The target is a DUF952 domain-containing protein from Oceanospirillales.

Target sequence: MRNLYRIVKADTWKEAKEIGHIPRCGNDERRNRIHLNVHEAVEYVAAKYYVPDEQPLAIEFDTSSFLENIEWLEPTDELPWKQPLVDIPNLPIHAVVAIHQLDPGLVDGKNTYKLRKVTQDTARHS

Starting binder sequence: SDDSPEVRAYLRGTVILAKRVIKRIADPSESKGIIEKINAVLGADSTAAEYRAILAEALKFIDQYR

The predicted pose of the binder on its target:
Amino acid sequence: MRNLYRIVKADTWKEAKEIGHIPRCGNDERRNRIHLNVHEAVEYVAAKYYVPDEQPLAIEFDTSSFLENIEWLEPTDELPWKQPLVDIPNLPIHAVVAIHQLDPGLVDGKNTYKLRKVTQDTARHS
Amino acid sequence: SDDSPEVRAYLRGTVILAKRVIKRIADPSESKGIIEKINAVLGADSTAAEYRAILAEALKFIDQYR
Repeated sequence: MRNLYRIVKADTWKEAKEIGHIPRCGNDERRNRIHLNVHEAVEYVAAKYYVPDEQPLAIEFDTSSFLENIEWLEPTDELPWKQPLVDIPNLPIHAVVAIHQLDPGLVDGKNTYKLRKVTQDTARHS
Repeated sequence: SDDSPEVRAYLRGTVILAKRVIKRIADPSESKGIIEKINAVLGADSTAAEYRAILAEALKFIDQYR
């Protein structure tokens, strides 16, 4: 099973480390499902919803502990990838496998992000 | 809570970006109220605190969609 991604504001990640799970966002609460993203959607979703002041991160999750709780929605015009929705109370921090940067930029006057992934070899050298 | 010209310029730019996000993600009928408030702040001689307040309100509105 592929790992899945959650885009979180830097302040939300600080909170998550303290409380032991990623808190639900307003969209999660309204749908009573936790929203994740496939890797291919990360840069698009970040650019669609986040301003650079929020310093969004791409948190990568191993899904093995909640695999049976994932519902896959079909793509839409607004989000052209299958959409994983997770029926669990909260994303547990123990499922996090990596914290990746989203580097902001401008292309044709539009805010963009470039995903800069951390590798395991890089993380272990220090 | 620094109210310098440099801080105001940064916050104003960030408010403009948040406005663009709102216009991209929300139906105009749903966003009219927050857009009008944002435009009022952008059109006035606003302080850093006023930019911060409208930015927080704009980001809270965006949270409904993400």

All structures and outcomes described here are computed predictions, and none has been checked by experiment.

## Mutant 1: R66Y

R66, the binder's last residue, forms a salt bridge with target E54, hydrogen-bonds to the backbone of Y49 and rests against Y49 and Y50, close to the like charge of K9. Replacing it with tyrosine is predicted to be severely damaging. The model cannot place the mutant with confidence, perhaps because a neutral ring cannot pair with E54. The starting design remains the parent, the best design so far and the basis of the next mutant.

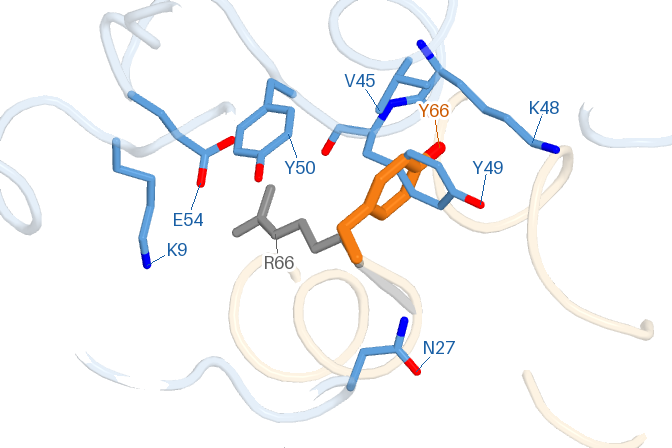
R66Y laid onto the parent's pose, with the old side chain in gray, the new one in orange and target residues, including Y49, Y50 and E54, in blue. These views use one predicted model apiece and draw its polar contacts as dashes; the discussion ignores those that don't recur across predictions.

## Mutant 2: L59A

In helix 3 of the binder, L59 lies against target E54. Shortening it to alanine is predicted to be advantageous. A59 only grazes target K9 and E54, but its neighbors shift: binder I62 meets target Y49, and binder D63 trades its salt bridge with K9 for contact with C25 and a hydrogen bond to the G26 backbone. Less bulk probably lets the helix settle more favorably. L59A is carried into the new parent.

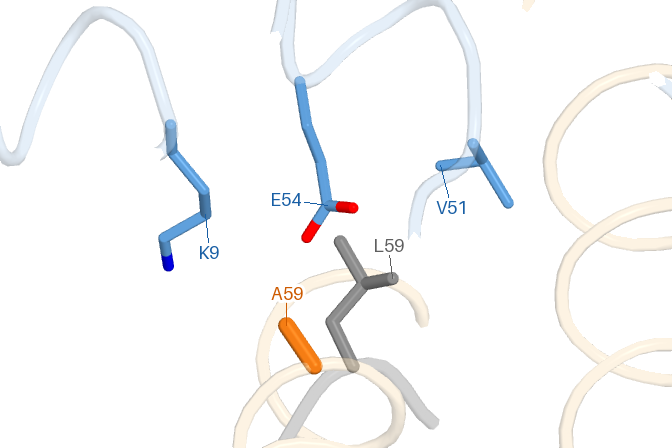
L59A beside target K9, V51 and E54.

## Mutant 3: R66T

Threonine now replaces the arginine that reaches target Y49, Y50 and E54. The change is predicted to be very harmful, and no reliable binding mode emerges. A short, uncharged side chain presumably can neither cover the tyrosines nor form the salt bridge. The parent keeps R66.

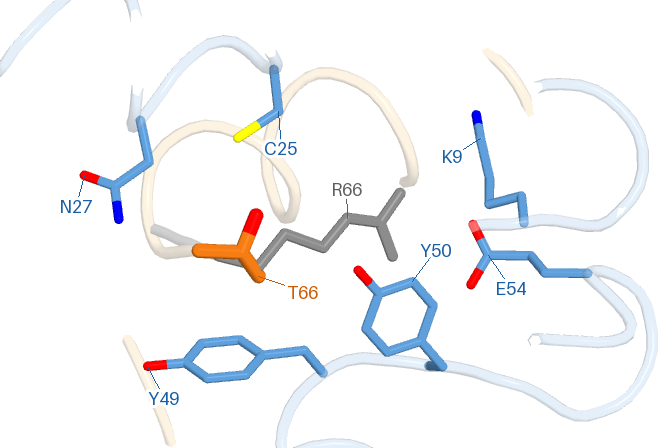
R66T laid onto the parent's pose, near target Y49, Y50 and E54.

## Mutant 4: R24F

Binder R24, in helix 1, leans on target K48 and hydrogen-bonds to the backbone of A47 and K48. Phenylalanine here is predicted to be damaging, so the parent is retained. F24 still touches K48, and binder Q64 gains contact with target R30, but the hydrogen bonds disappear. In this parent, the ring seems to offer too little in exchange for them.

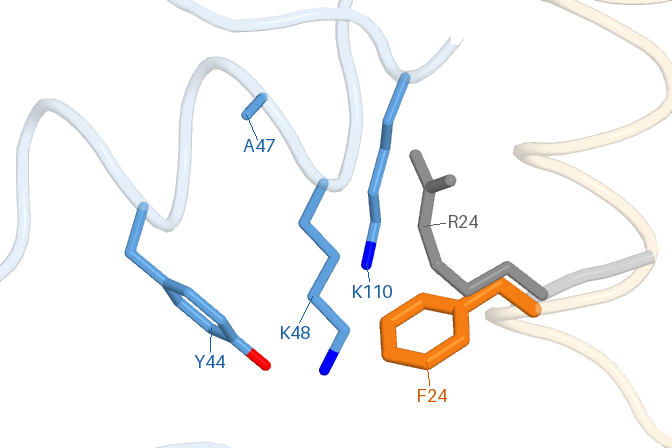
R24F with target Y44, A47 and K48.

## Mutant 5: R66Q

Glutamine offers a polar but neutral substitute for R66, the partner of target E54, Y49 and Y50. This replacement is predicted to be highly damaging and is discarded. Q66 stays against both tyrosines, hydrogen-bonds to Y50 and makes a backbone hydrogen bond with N27. However, the salt bridge and the bond to the Y49 backbone vanish, and binder Y65 loses its packing on target Y49 and its bond to N27. The three replacements at position 66 together suggest a need for arginine's reach and positive charge.

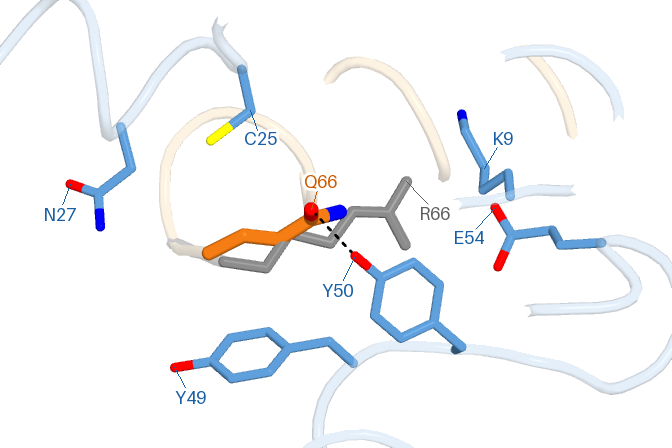
R66Q among target N27, Y49, Y50 and E54.

## Mutant 6: Y10N+Y65H

Binder Y10, in helix 1, hydrogen-bonds to target D53. Y65, in helix 3, sits against target Y49 and has backbone hydrogen bonds with N27 and Y49. Changing both is predicted to be very harmful, and the parent stands. The complex becomes too uncertain to interpret, and this mutant alone cannot show which replacement is responsible.

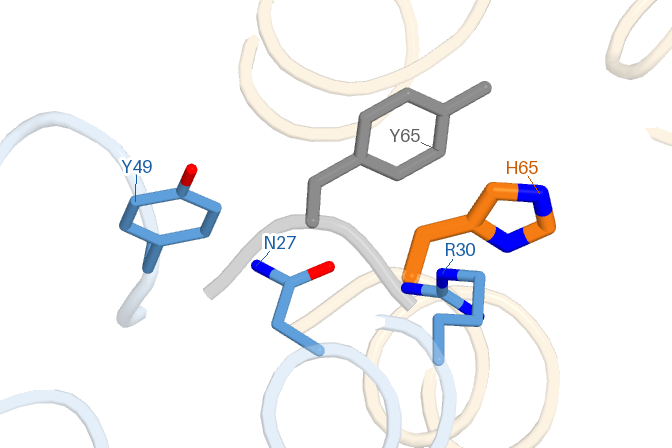
Y65H near target N27, R30 and Y49.

## Mutant 7: V21W

V21, in the binder's first helix, makes a nonpolar contact with target Y49. Tryptophan in its place is predicted to be severely damaging and is not kept. With no trustworthy pose to inspect, one can only infer that the broad, rigid ring fits poorly in the space available.

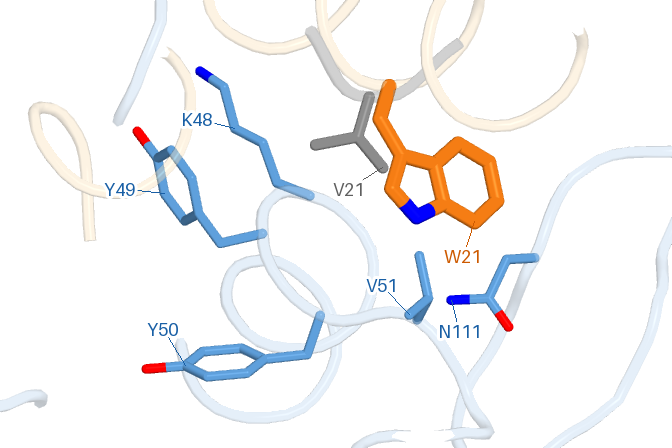
V21W beside target K48, Y49, Y50 and V51.

## Mutant 8: Y65H

Here histidine alone replaces Y65, the binder residue that meets target N27 and Y49. The effect is predicted to be strongly harmful, again leaving the binder's placement uncertain, and the parent is unchanged. The smaller, more polar ring may support the contact with Y49 less well. Y65H is thus sufficient to account for the outcome of mutant 6, and the effect of Y10N remains unknown.

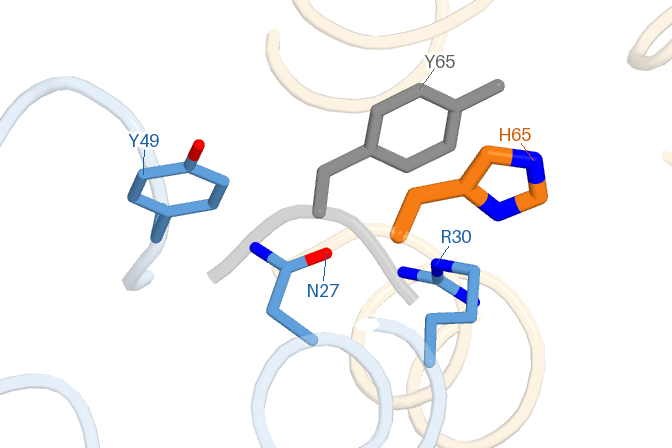
Y65H as a single replacement, with target N27, R30 and Y49.

## Mutant 9: L17R

Binder L17, in helix 1, rests on target P52. Arginine at this position is predicted to be harmful. It only brushes target V51, P52, D53 and N111, while binder T14 exchanges contact with V51 for a hydrogen bond to D53. Leucine probably suits the nonpolar proline ring better than a long, charged side chain does, and the parent retains it.

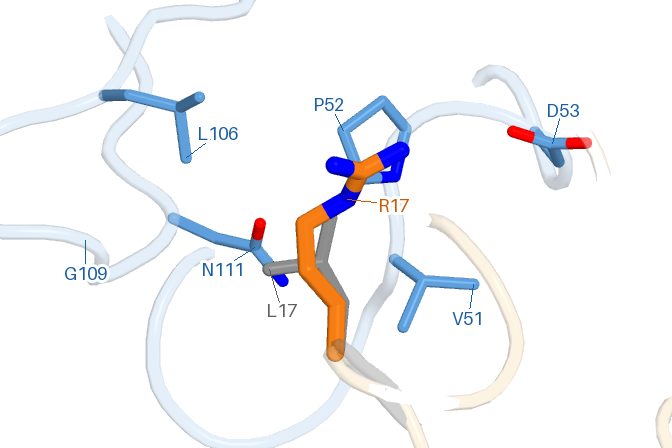
L17R near target V51, P52, D53 and N111.

## Mutant 10: V21K

Lysine is next to replace V21, the binder valine that touches target Y49. It is predicted to be highly advantageous. K21 runs along target K48, Y50, V51 and N111, hydrogen-bonding to N111 and to the backbone of A47 and Y50. Binder L17 also gains contact with N111, and binder R24 switches its hydrogen bonding from the A47 and K48 backbone to target Y44.

A slender, flexible chain can apparently enter where tryptophan cannot, and bring its amino group to oxygen atoms beyond valine's reach. V21K joins L59A in the parent.

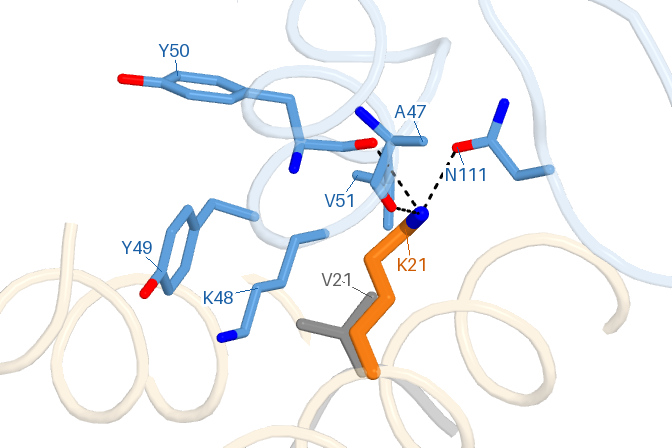
V21K among target A47, K48, Y50, V51 and N111.

## Mutant 11: V7A

V7 lies early in the binder's first helix and has no persistent contact with the target. Alanine is predicted to be harmless, with essentially no change. A7 is likewise out of contact, which probably explains the indifference. The replacement is not carried forward.

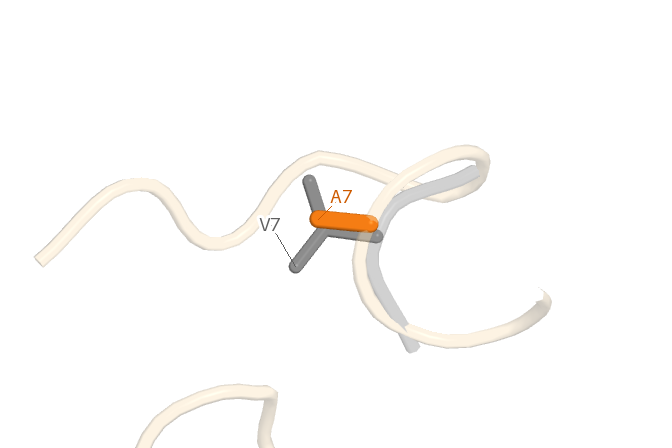
V7A, with no target residue near enough to be drawn.

## Mutant 12: R20T+Q64L

Binder R20, in helix 1, hydrogen-bonds to the backbone of target G109. Q64, in helix 3, touches target G26 and R30 and makes a backbone hydrogen bond with R30. The pair is predicted to be tolerated, performing about as well as the parent, which stays. T20 no longer engages the target, whereas L64 preserves the contacts of glutamine. Neither original side chain appears essential, although opposing effects could cancel.

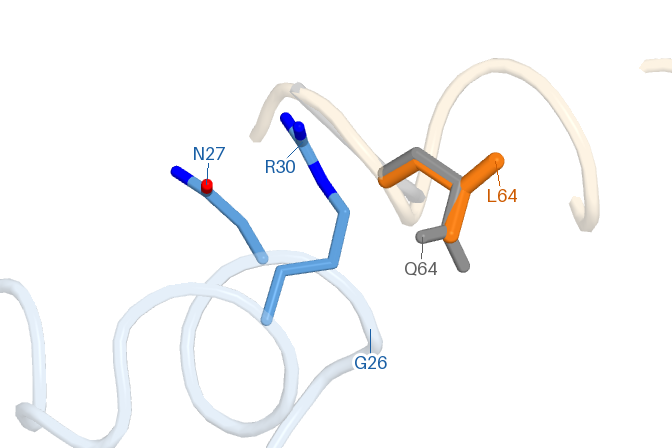
Q64L beside target G26, N27 and R30.

## Mutant 13: K21R+D63E

Binder K21 hydrogen-bonds to target A47, Y50 and N111, while binder D63 touches C25 and hydrogen-bonds to the backbone of G26 and N27. Both replacements preserve charge and add size. Together they are predicted to be severely damaging, with no dependable pose, and are rejected. Either site may be too tight for a larger side chain, but the two effects cannot be separated.

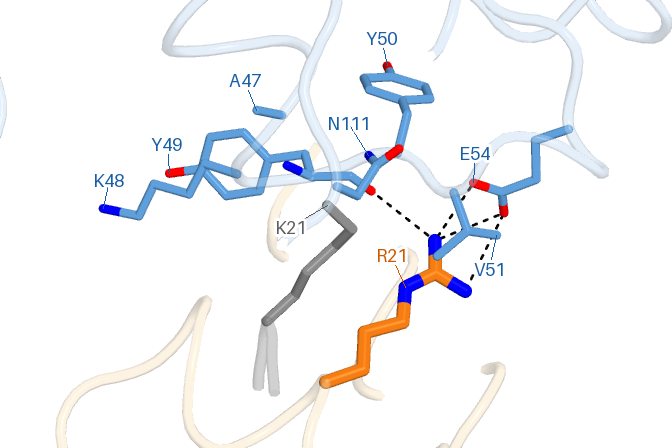
K21R near target A47, Y50, V51 and N111.

## Mutant 14: I62Y+R66L

In helix 3, binder I62 contacts target Y49, and the terminal R66 spans target Y49, Y50 and E54. This combination is predicted to be very harmful, and the model finds no convincing arrangement for it. Losing the arginine is a plausible cause given the earlier mutants, though I62Y is not tested alone. The parent keeps both residues.

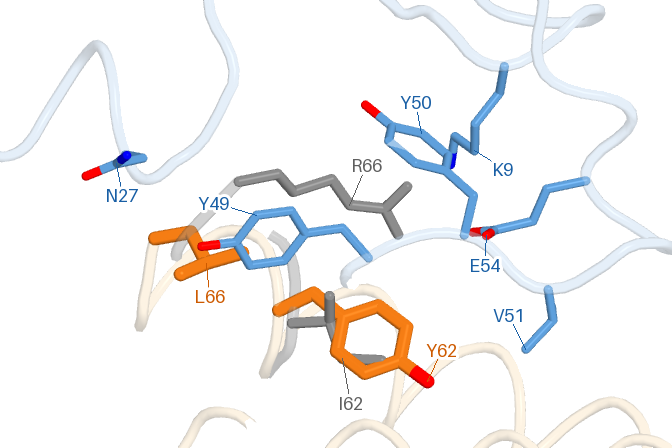
I62Y+R66L laid onto the parent's pose, with target Y49, Y50 and E54.

## Mutant 15: T14N+R24W

Both positions belong to the binder's first helix. T14 touches target V51, and R24 lies against target Y44 and K48 with a hydrogen bond to Y44. The double replacement is predicted to be helpful and becomes the parent. N14 contacts target D53 and hydrogen-bonds to its backbone, W24 rests on Y44 and K48 without the hydrogen bond, and binder L17 gains contact with target L106.

Either replacement could supply the benefit. An aromatic ring may cost less here than in R24F because R24 has already given up its bonds to the target backbone.

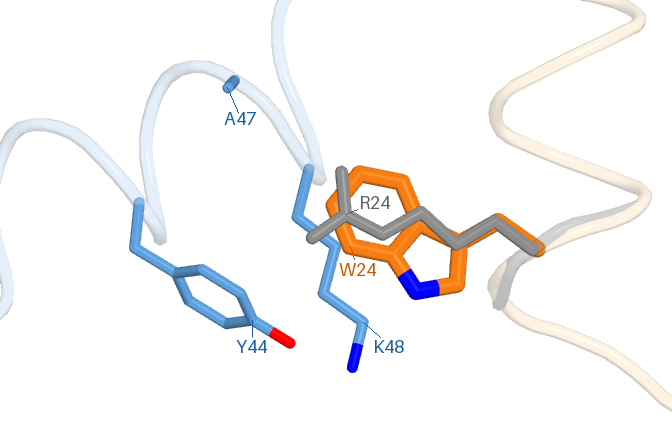
R24W with target Y44, A47 and K48.

## Mutant 16: L11I

Binder L11, in helix 1, only skims target D53. Isoleucine is predicted to be tolerated, making no appreciable difference, and is not adopted. I11 remains just as peripheral, which likely explains the result, although binder N14 gains contact with target V51 and binder L55 with D53.

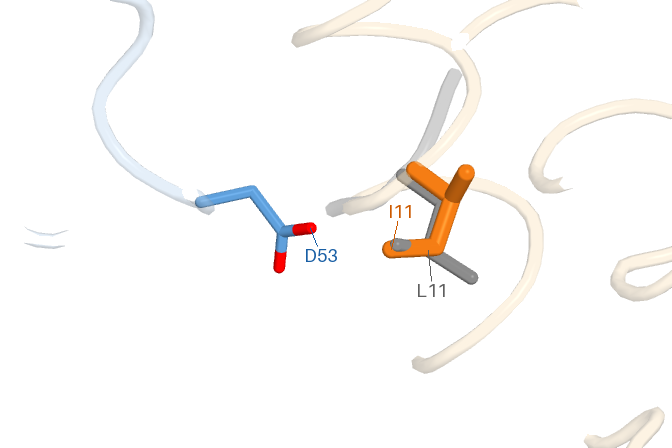
L11I near target D53.

## The resulting design

The best design overall is mutant 15, carrying T14N+V21K+R24W+L59A. Its interface is modelled with confidence, and it is predicted to be far superior to the starting binder.

Final binder sequence: SDDSPEVRAYLRGNVILAKRKIKWIADPSESKGIIEKINAVLGADSTAAEYRAILAEAAKFIDQYR

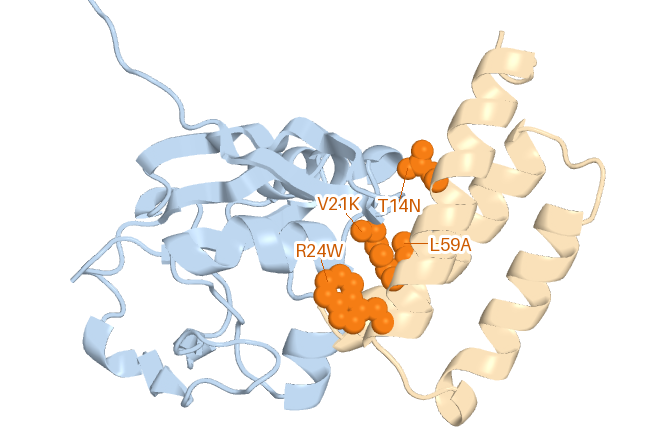
The whole final complex, with the target in pale blue, the binder in pale orange and the side chains that differ from the start as orange spheres.

The predictions favor a binder that holds the target's Y44 to E54 stretch with both helix 1 and the end of helix 3. In helix 1, they favor lysine at 21 to reach the target's A47 and Y50 backbone and N111, and leucine at 17 against P52. Asparagine at 14 and tryptophan at 24 are supported as a pair, while Y10 and I25 add contact with target D53 and with K48 and Y49, respectively.

At the other end, they favor a small residue at 59, tyrosine at 65 and arginine at 66 for the salt bridge with target E54. Binder I62 rests on target Y49, and D63 and Q64 meet the C25 to R30 segment. Positions 7 and 11 accept the modest changes tried, as do 20 and 64 together.

The predictions disfavor neutral residues at 66, histidine at 65, tryptophan at 21, arginine at 17 and the combined enlargement of K21 and D63. Phenylalanine at 24 is also disfavored, at least where it removes hydrogen bonds to the target backbone.